# Fitting an antibody to the strands and loops of ribosomal protein bL21

A surface that mixes hydrocarbon with polar groups poses a double problem: a binder has to cover the greasy side chains while compensating any polar atoms it takes away from water. This site on bacterial large ribosomal subunit protein bL21 is such a surface. Its strands carry valines and leucines among lysines and glutamines, and a loop adds proline, phenylalanine and accessible backbone.

The target sequence is: MSEKQEYAVIACGGKQYQVESGQKLQVERLAGENGSSLLIKEVLLLKSGDSSSVKVGTPFVDGASVTAKIVKQTRGPRTVTFKKKIKQGYTKKQGHRQNLSEILIESINS

The starting binder is an antibody Fv: VH: EVQLVESGGGLVKPGGSLKLSCAASGFDDGIYFMSWVRQTPEKRLELVAHILNTPDYRYYPDTVKGRFTISRDNAKNTLYLQMSSLKSEDTAMYYCTRAELLTMTIDYWGQGTTLTVSS VL: DIVMTQSHKFMSTSVGDRVSITCKASQDISTYLAWYQQRPGQSPKLLIYSASTRHTGVPDRFTGSGSGTDFTFTISSVQAEDLAVYYCQQGRSNLLTFGGGTKLEIK

In silico complex, binder last:
């Protein structure tokens, strides 16, 4: 992020994400159909383009929100834990894919 | 593994100055507060100062505002507390800490360094 | 300033007992409350955050409850190593404030 870039830090699914307008990112699965809009009110921090204009929530910044659109409901990459070839009969491939939403940040509102 | 190691404590006369350092390592990516928290001889815990790792945002309680300056050097992963106009009430164990932004909860504490302000 | 009050400075108990420590906030802090353990000669250590969530690696015997202004920290079956001072801390404001601590003595 450049020093002059406006951004927000949002909470989503127990994780924090630094976002700016026009950005696409993947987050924990959110409810909604592709193309639906949502308003994210869990804004932990707002930084304006002026570096002296930082608002920090306790924990959320009052009056702040981020407008986003669900682009698609997706799944993360498959992760495979290779295990114990010593126990040949118990080869266990543990494949896991996290349910994610791809979202487009439309605006940061204060 | 997260480690926080304070240094720079000592004995100072009233009106004096001292700078504390905290070497930090093992931090994940993210935005968090680094803080100085002190424990008085009466075992009370008190926030001294907060600083975000990014962007530059600092907070001071009124008890130290104007006398203490928190700062950090991200290239060295080091947190500082510059203290001036020290008073006997500033005598304490000073802990370097990290607080998670979402919960405002201190999940890591250093071992502490002792400041004694006495004539 | 949000004042955090722990009404008991000392509590005495025995191994195997259930003990509860209380903490009261001077104003509504929702669930933005943490509990810390400080064993003799050690730094404080996080046990519970968000009023009731155990920090990673904290044994199940430690629980927290409450919201708003009244909070309780409970050890369901006290062990000898639980000799410590326990502090609550609110995170509802940038000025983090702590309770005065409750020292748990083990017979």
């Amino acid at each position: 992020m450049s020093e002059k870039q406006e951004y927000a830090v949002i909470a989503c699914g127990g994780k924090q994400y630094q976002v700016e307008s026009g950005q696409k990112l993947q987050v924990e699965r959110l409810a909604g159909e592709n193309g639906s809009s949502l308003l994210i009110k869990e804004v932990l921090l707002l930084k304006s383009g002026d570096s002296s204009s930082v608002k920090v929530g306790t924990p959320f910044v009052d009056g702040a929100s981020v407008t986003a659109k669900i682009v698609k409901q997706t799944r993360g990459p498959r992760t495979v834990t290779f295990k114990k070839k010593i126990k040949q009969g118990y080869t266990k491939k543990q494949g896991h894919r996290q349910n994610l939403s791809e979202i487009l940040i439309e605006s940061i509102n204060s | 593994e997260v480690q926080l190691v304070e240094s720079g404590g000592g004995l100072v006369k009233p009106g004096g100055s001292l700078k504390l350092s905290c070497a930090a390592s093992g931090f994940d990516d993210g935005i968090y507060f680094m803080s100085w928290v002190r424990q008085t001889p009466e075992k009370r815990l008190e926030l001294v100062a907060h600083i975000l790792n990014t962007p530059d945002y600092r907070y001071y309680p009124d008890t130290v505002k104007g006398r203490f300056t928190i700062s950090r050097d991200n290239a060295k992963n080091t947190l500082y507390l510059q203290m001036s106009s020290l008073k006997s009430e500033d005598t304490a164990m000073y802990y370097c800490t990290r607080a998670e932004l979402l919960t405002m909860t201190i999940d890591y504490w250093g071992q502490g360094t002792t400041l004694t302000v006495s004539s | 300033d949000i004042v955090m009050t722990q009404s008991h400075k000392f509590m005495s108990t025995s191994v195997g007992d259930r003990v509860s420590i209380t903490c009261k906030a001077s104003q509504d802090i929702s669930t933005y409350l943490a509990w810390y353990q400080q064993r003799p000669g050690q730094s404080p250590k996080l046990l519970i955050y968000s009023a009731s969530t155990r920090h990673t690696g904290v044994p199940d015997r430690f629980t927290g409850s409450g919201s708003g202004t009244d909070f309780t920290f409970t050890i369901s079956s006290v062990q000898a190593e639980d000799l410590a001072v326990y502090y609550c801390q609110q995170g509802r404001s940038n000025l983090l404030t702590f309770g005065g601590g409750t020292k748990l003595e083990i017979k």

Numbering runs sequentially along each chain and follows no antibody scheme. Binder residues are labelled heavy or light. Each round makes one or more changes to the best design so far, called the template. Every structure and outcome here comes from computation, with no laboratory measurement behind it.

At the start, heavy Phe33 and Tyr57 share target Val56, while heavy Pro55 lies against target Leu45, Lys47 and Val54. Heavy Leu101 and Leu102 both meet target Leu44. Light Tyr32 and Arg92 face the target loop at Pro59 and Thr58.

## The heavy chain and the target strands

Round 1 makes the change heavy Ala99→Leu, and the call is that predicted binding is about flat. Neither side chain at this CDR-H3 position keeps hold of the target. Elsewhere, light Asn94 settles against target Thr58 while heavy Leu102 leaves target Leu44. The extra hydrocarbon seems only to shuffle contacts, and the template keeps alanine.

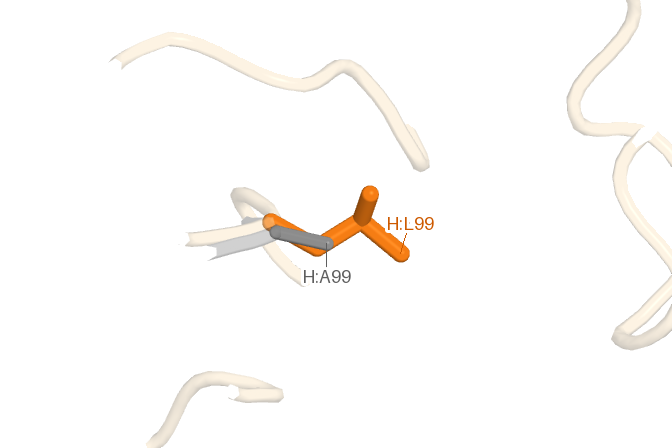
Heavy Ala99→Leu is shown with the old side chain gray and the new one orange; target residues, blue in the close-ups, are too distant to appear here. These views use one predicted model apiece and draw its polar contacts as dashes; the description keeps to bonds found in a majority of the models.

In round 2, heavy Ile31→Val is roughly neutral for predicted binding. The CDR-H1 isoleucine only grazes target Val9, Gln16, Gln18 and Leu45. Valine, one carbon smaller, rests on Val9 and forms a backbone hydrogen bond to Gln16. These firmer contacts bring no clear overall gain, so isoleucine stays.

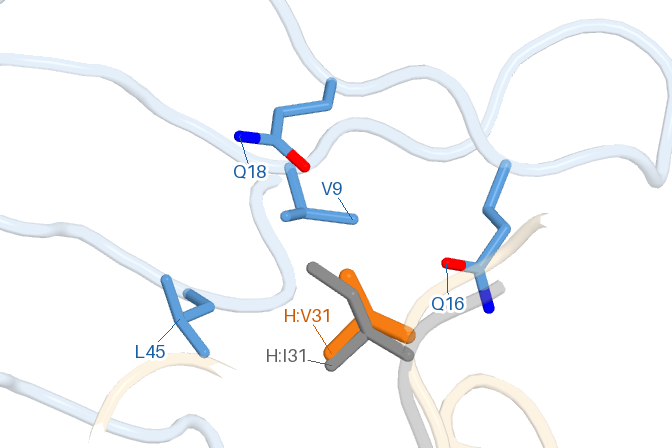
Heavy Ile31→Val is shown with target Val9, Gln16, Gln18 and Leu45.

As a result of heavy Tyr57→Arg in round 3, predicted affinity decreases sharply. The CDR-H2 tyrosine lies across target Val54 and Val56, whereas the arginine variant cannot be placed reliably on the target. Valines offer a charged group no partner, so trading a ring for a flexible cation is plausibly a poor match. The change is dropped.

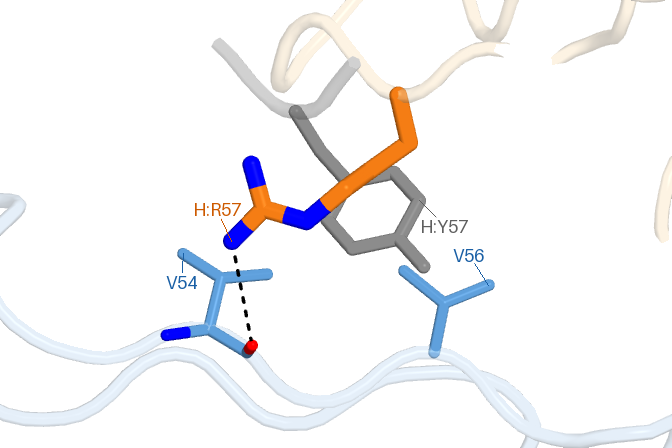
Heavy Tyr57→Arg appears beside target Val54 and Val56.

Round 4, heavy Tyr57→Leu/light Ser93→Tyr, is flagged for a steep fall in predicted affinity. Beforehand, heavy Tyr57 covers the same valines and light Ser93 brushes target Thr58. Afterward, no dependable arrangement of the complex emerges. Hydrophobicity alone may not replace a flat ring, but the bulky new light-chain tyrosine could also be responsible. Neither change is kept.

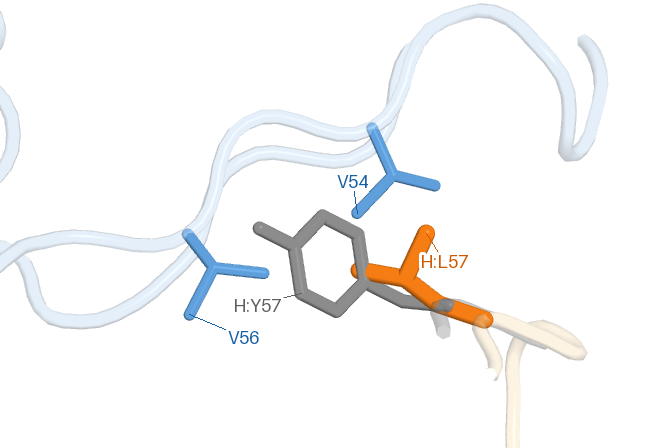
Heavy Tyr57→Leu is drawn with target Val54 and Val56.

## The target loop and the neighbouring strands

If round 5's light Asn94→His is tested, it should come out ahead of the template. Asparagine at this CDR-L3 position only skims target Val56, Gly57 and Thr58. Histidine sits against Val56 and Thr58 and hydrogen bonds to the Gly57 backbone, although heavy Leu102 loses its contact with target Gly14. An imidazole combines a flat face with polar nitrogens, which may suit this mixture of side chains and backbone. Light His94 enters the template.

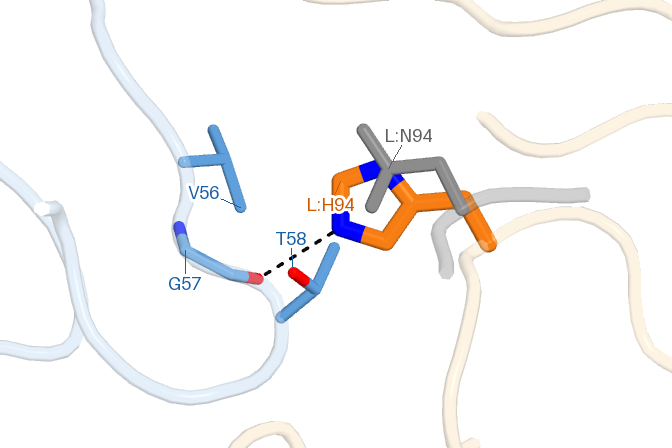
Light Asn94→His is shown with target Val56, Gly57 and Thr58.

For light His94→Leu in round 6, the computed call is that binding is essentially flat. Leucine retains target Thr58 but gives up the Val56 contact and the bond to Gly57, while heavy Leu102 regains target Gly14. The histidine's hydrogen bond therefore looks dispensable, or at least replaceable by other packing. With nothing gained, the template keeps histidine.

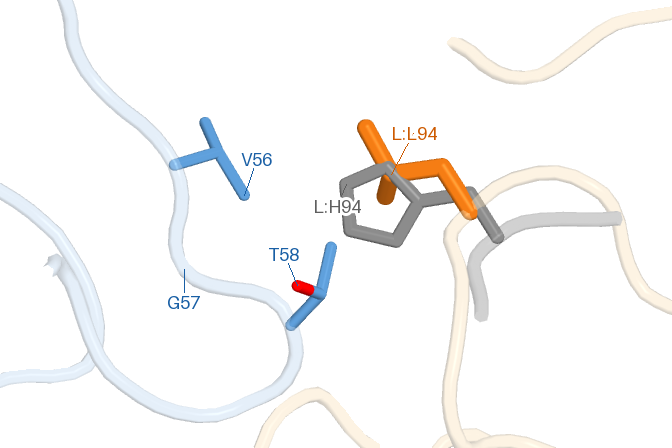
Light His94→Leu appears with target Val56, Gly57 and Thr58.

In round 7, heavy Leu101→Asn is strongly unfavorable for predicted binding. This CDR-H3 leucine rests against target Leu44, and with asparagine the antibody has no trustworthy placement. The two side chains are similarly branched, but an amide is costly to take out of water without hydrogen-bond partners. The likely requirement is a nonpolar surface, and leucine stays.

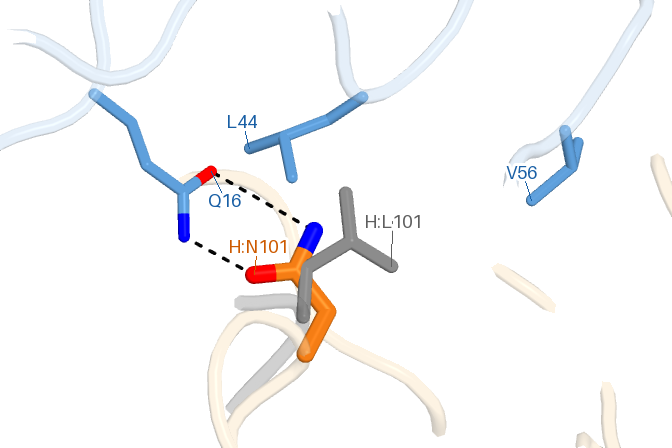
Heavy Leu101→Asn is drawn with target Gln16, Leu44 and Val56.

With light Tyr32→Ala/light Arg92→His in round 8, modelled affinity decreases. The CDR-L1 tyrosine lies against target Pro59, and the CDR-L3 arginine hydrogen bonds to the backbone of target Thr58. Alanine makes no lasting contact, and histidine only just reaches Thr58. Both replacements are shorter and appear to loosen the hold on the loop, though their separate costs are unknown. The pair is discarded.

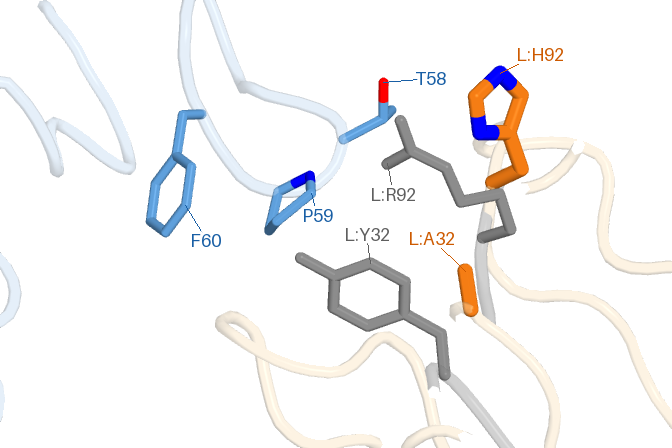
Light Tyr32→Ala/light Arg92→His is shown with target Thr58, Pro59 and Phe60.

## The rim and centre of the heavy-chain surface

Round 9, heavy Gly30→Met/heavy Glu100→Leu, is flagged for a rise in predicted affinity. Heavy Gly30 has no stable contact, and its methionine replacement merely grazes target Gln16. Heavy Glu100 grazes that same glutamine, while leucine in its place has no regular partner.

These contacts do not explain the gain. Removing a charge near the interface or restricting a flexible glycine backbone might help, but neither change is examined alone. Both go into the template.

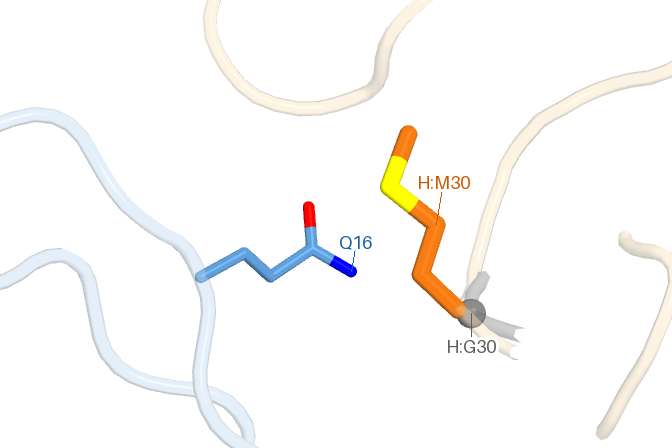
Heavy Gly30→Met appears near target Gln16.

If heavy Phe33→Leu, the change in round 10, is tested, it should come out far behind the template. The CDR-H1 phenylalanine presses on target Val56, but leucine fails to maintain any contact. Heavy Pro55 picks up target Tyr7, evidently without making up the loss. Since both side chains are hydrophobic, the ring's reach and shape probably matter here. Phenylalanine is retained.

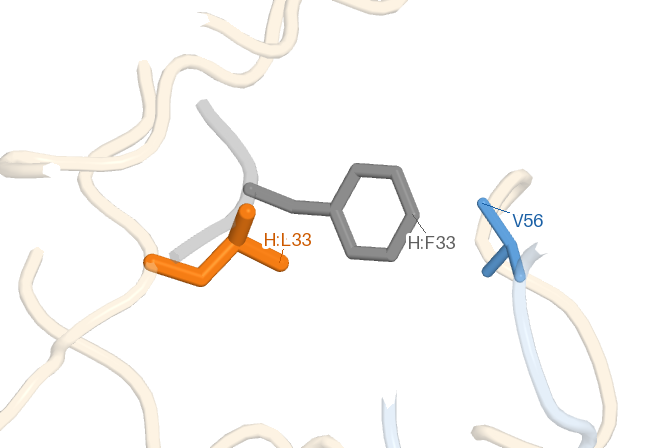
Heavy Phe33→Leu is drawn with target Val56.

The call for round 11, heavy Pro55→Phe/heavy Met104→Phe, is that predicted binding is down. At heavy position 55 in CDR-H2, phenylalanine keeps target Lys47 and Val54 and exchanges Leu45 for Tyr7. Heavy position 104 has no sustained target contact with either residue. Elsewhere, heavy Ile31 gains target Val9 and Leu45, and heavy Leu101 also gains Val9.

Added packing thus accompanies a poorer result. The cost may lie within the antibody, through losing proline's backbone restraint or accommodating a ring at position 104. The template is unchanged.

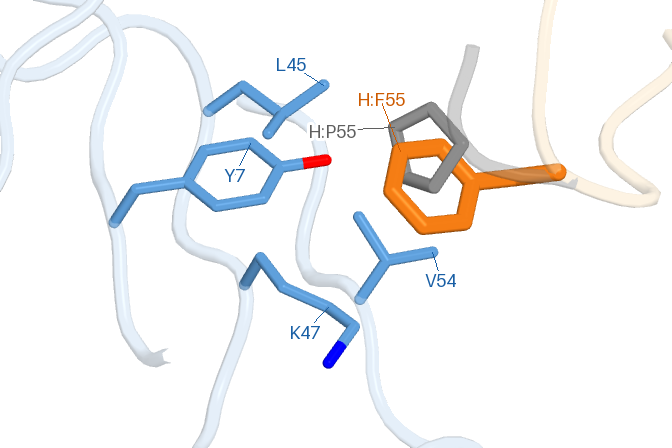
Heavy Pro55→Phe is shown with target Tyr7, Leu45, Lys47 and Val54.

## The CDR-L1 and CDR-H2 flanks

In round 12, light Tyr32→Trp is favorable for predicted binding. Tyrosine covers target Pro59, whereas tryptophan spans Pro59 and Phe60. Light Arg92 now also leans on Pro59, and heavy Leu102 gains target Ala11 and Lys15. Aromatic faces pair well with proline and phenylalanine rings, so the broader indole plausibly fits this loop better. The new heavy-chain contacts suggest that the antibody also seats a little differently. Light Trp32 joins the template.

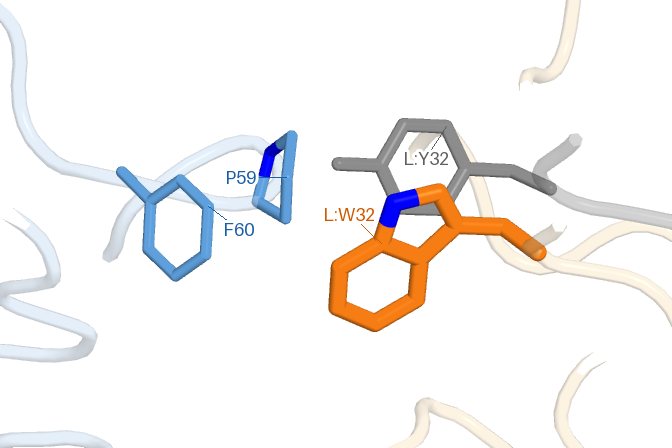
Light Tyr32→Trp appears with target Pro59 and Phe60.

As a result of repeating heavy Pro55→Phe/heavy Met104→Phe on this template in round 13, expected affinity again decreases. Proline here touches target Lys47 and Val54, and phenylalanine adds Tyr7 and Leu45, while heavy position 104 remains unengaged. Heavy Leu101 gains a backbone hydrogen bond to target Gln16, and heavy Leu102 trades target Ala11 for Gly14. A loss in both backgrounds points to a cost in the pair itself, without showing which member carries it. Both changes are left out.

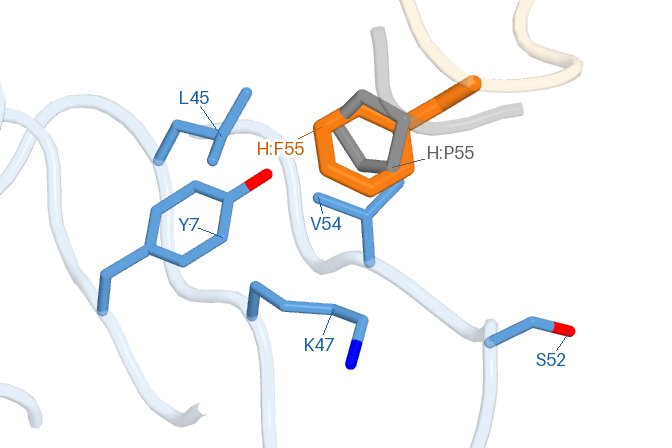
Heavy Pro55→Phe is drawn with target Tyr7, Leu45, Lys47, Ser52 and Val54.

Round 14, heavy Tyr57→Val, is flagged for lower predicted affinity. In this template tyrosine rests on target Val56. Valine reaches both Val54 and Val56, but heavy Ile31 loses its contact with target Tyr7. Touching more residues need not mean covering them better. Together with the arginine and leucine variants, this suggests a preference for a broad aromatic side chain, and tyrosine stays.

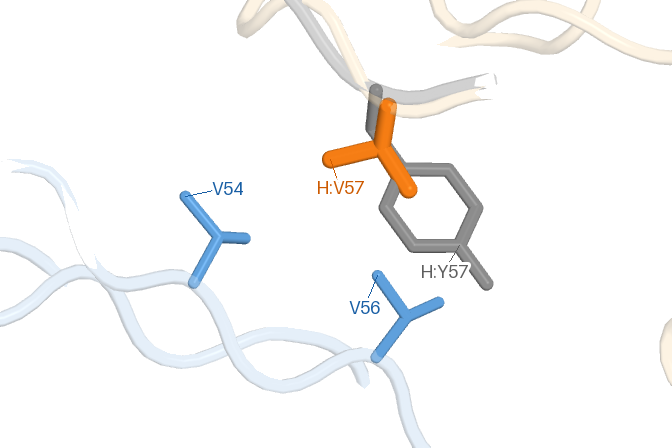
Heavy Tyr57→Val is shown with target Val54 and Val56, with the old binder laid onto the new pose.

## The CDR-L3 and CDR-H3 loops

If round 15's light His94→Asn is tested, it should come out about level with the template. The reversion gives up packing against target Val56 and Thr58 and the bond to the Gly57 backbone, leaving only glancing contact. Histidine's advantage in round 5 is therefore not evident here, perhaps because the changes adopted since then support the complex without it. A residue's value can depend on its background. The template keeps histidine.

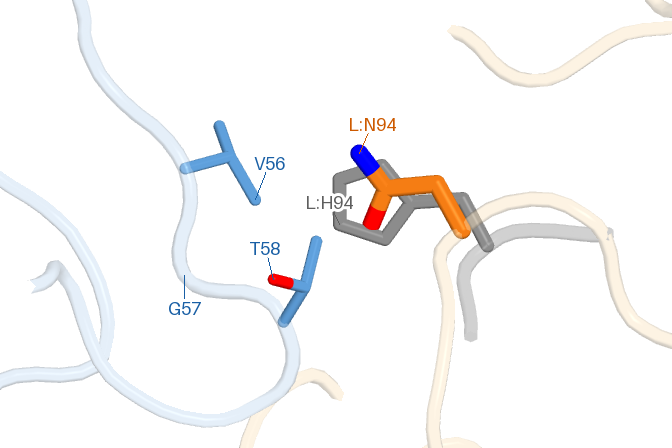
Light His94→Asn appears with target Val56, Gly57 and Thr58.

For light Gly91→Ser in round 16, the call is that modelled binding is down. Neither residue holds a contact with the target, yet heavy Ile31 loses target Tyr7, so the effect is probably indirect. Glycine allows tight spacing and backbone angles that serine tolerates less well, which may matter for the shape of CDR-L3. Glycine is kept.

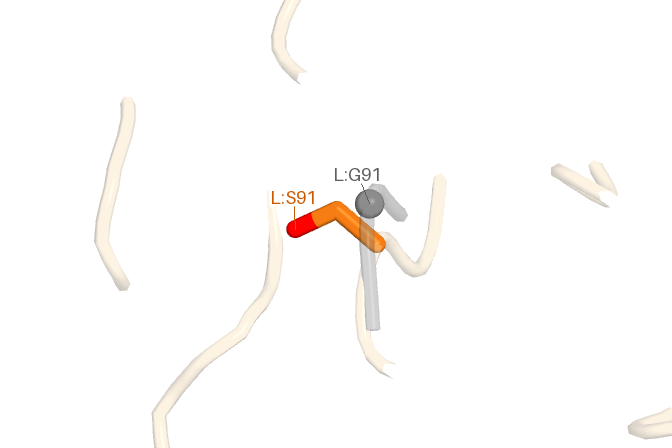
Light Gly91→Ser is shown with no target residue near enough to draw.

In round 17, heavy Leu102→Thr is strongly unfavorable for predicted binding. Leucine nestles among target Ala11, Lys15 and Leu44 and makes a backbone hydrogen bond to Gln16. Threonine retains only Leu44. The losses spread: heavy Ile31 leaves target Tyr7, heavy Leu101 leaves target Leu45, and light Arg92 comes off target Pro59. A shorter, more polar side chain apparently cannot fill a spot that helps seat both chains, and the change is rejected.

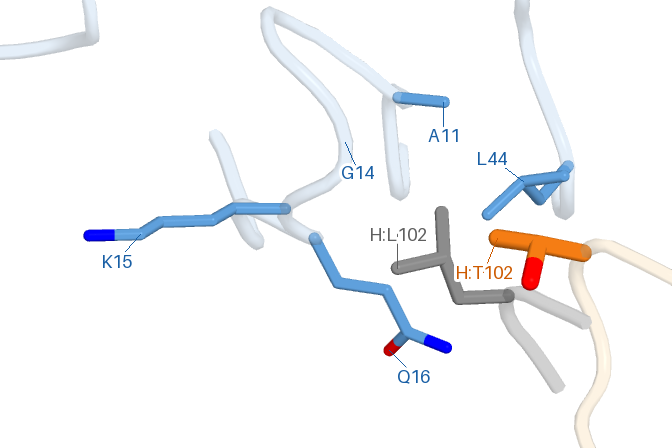
Heavy Leu102→Thr is drawn with target Ala11, Gly14, Lys15, Gln16 and Leu44.

## The whole interface

The best design overall is the template from round 12, carrying heavy Gly30→Met/heavy Glu100→Leu and light Tyr32→Trp/light Asn94→His. Its predicted binding is far better than that of the starting design, though confidence in the modelled interface is moderate.

Its sequence is: VH: EVQLVESGGGLVKPGGSLKLSCAASGFDDMIYFMSWVRQTPEKRLELVAHILNTPDYRYYPDTVKGRFTISRDNAKNTLYLQMSSLKSEDTAMYYCTRALLLTMTIDYWGQGTTLTVSS VL: DIVMTQSHKFMSTSVGDRVSITCKASQDISTWLAWYQQRPGQSPKLLIYSASTRHTGVPDRFTGSGSGTDFTFTISSVQAEDLAVYYCQQGRSHLLTFGGGTKLEIK

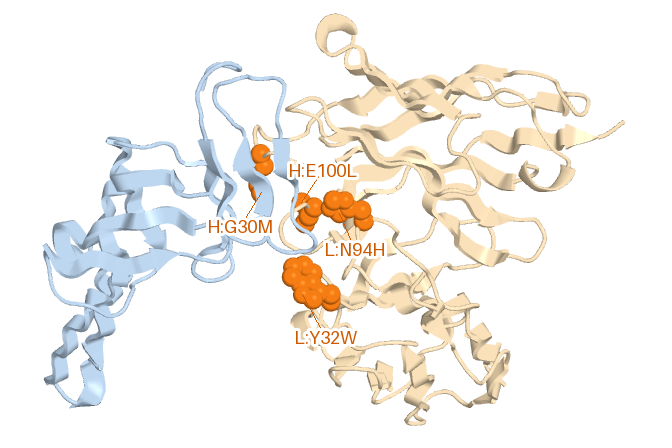
The final complex shows the target in pale blue, the binder in pale orange and the side chains that differ from the start as orange spheres.

On the target strands, the predictions favor hydrophobic side chains of particular shapes. Heavy Phe33 and Tyr57 supply aromatic rings over target Val56. Heavy Leu101 and Leu102 supply aliphatic bulk around target Leu44, with Leu102 extending to target Ala11 and Lys15. Backbone hydrogen bonds from heavy Ile31 and Leu102 provide polar partners for target Gln16.

At the target loop, they favor a large aromatic at light position 32, where tryptophan covers target Pro59 and Phe60, alongside light Arg92 reaching the backbone of target Thr58. Light position 94 is more forgiving: histidine fits, but leucine and asparagine each match it in one background. At the rim, heavy Met30 and Leu100 are favored as a pair, for reasons the contacts leave open.

The predictions argue against polar replacements for heavy Leu101 and Leu102, against giving up the rings at heavy positions 33 and 57, and against shortening light positions 32 and 92 together. They also favor keeping light Gly91, despite its lack of a steady target contact, and avoiding paired phenylalanines at heavy positions 55 and 104, despite the extra packing that comes with them.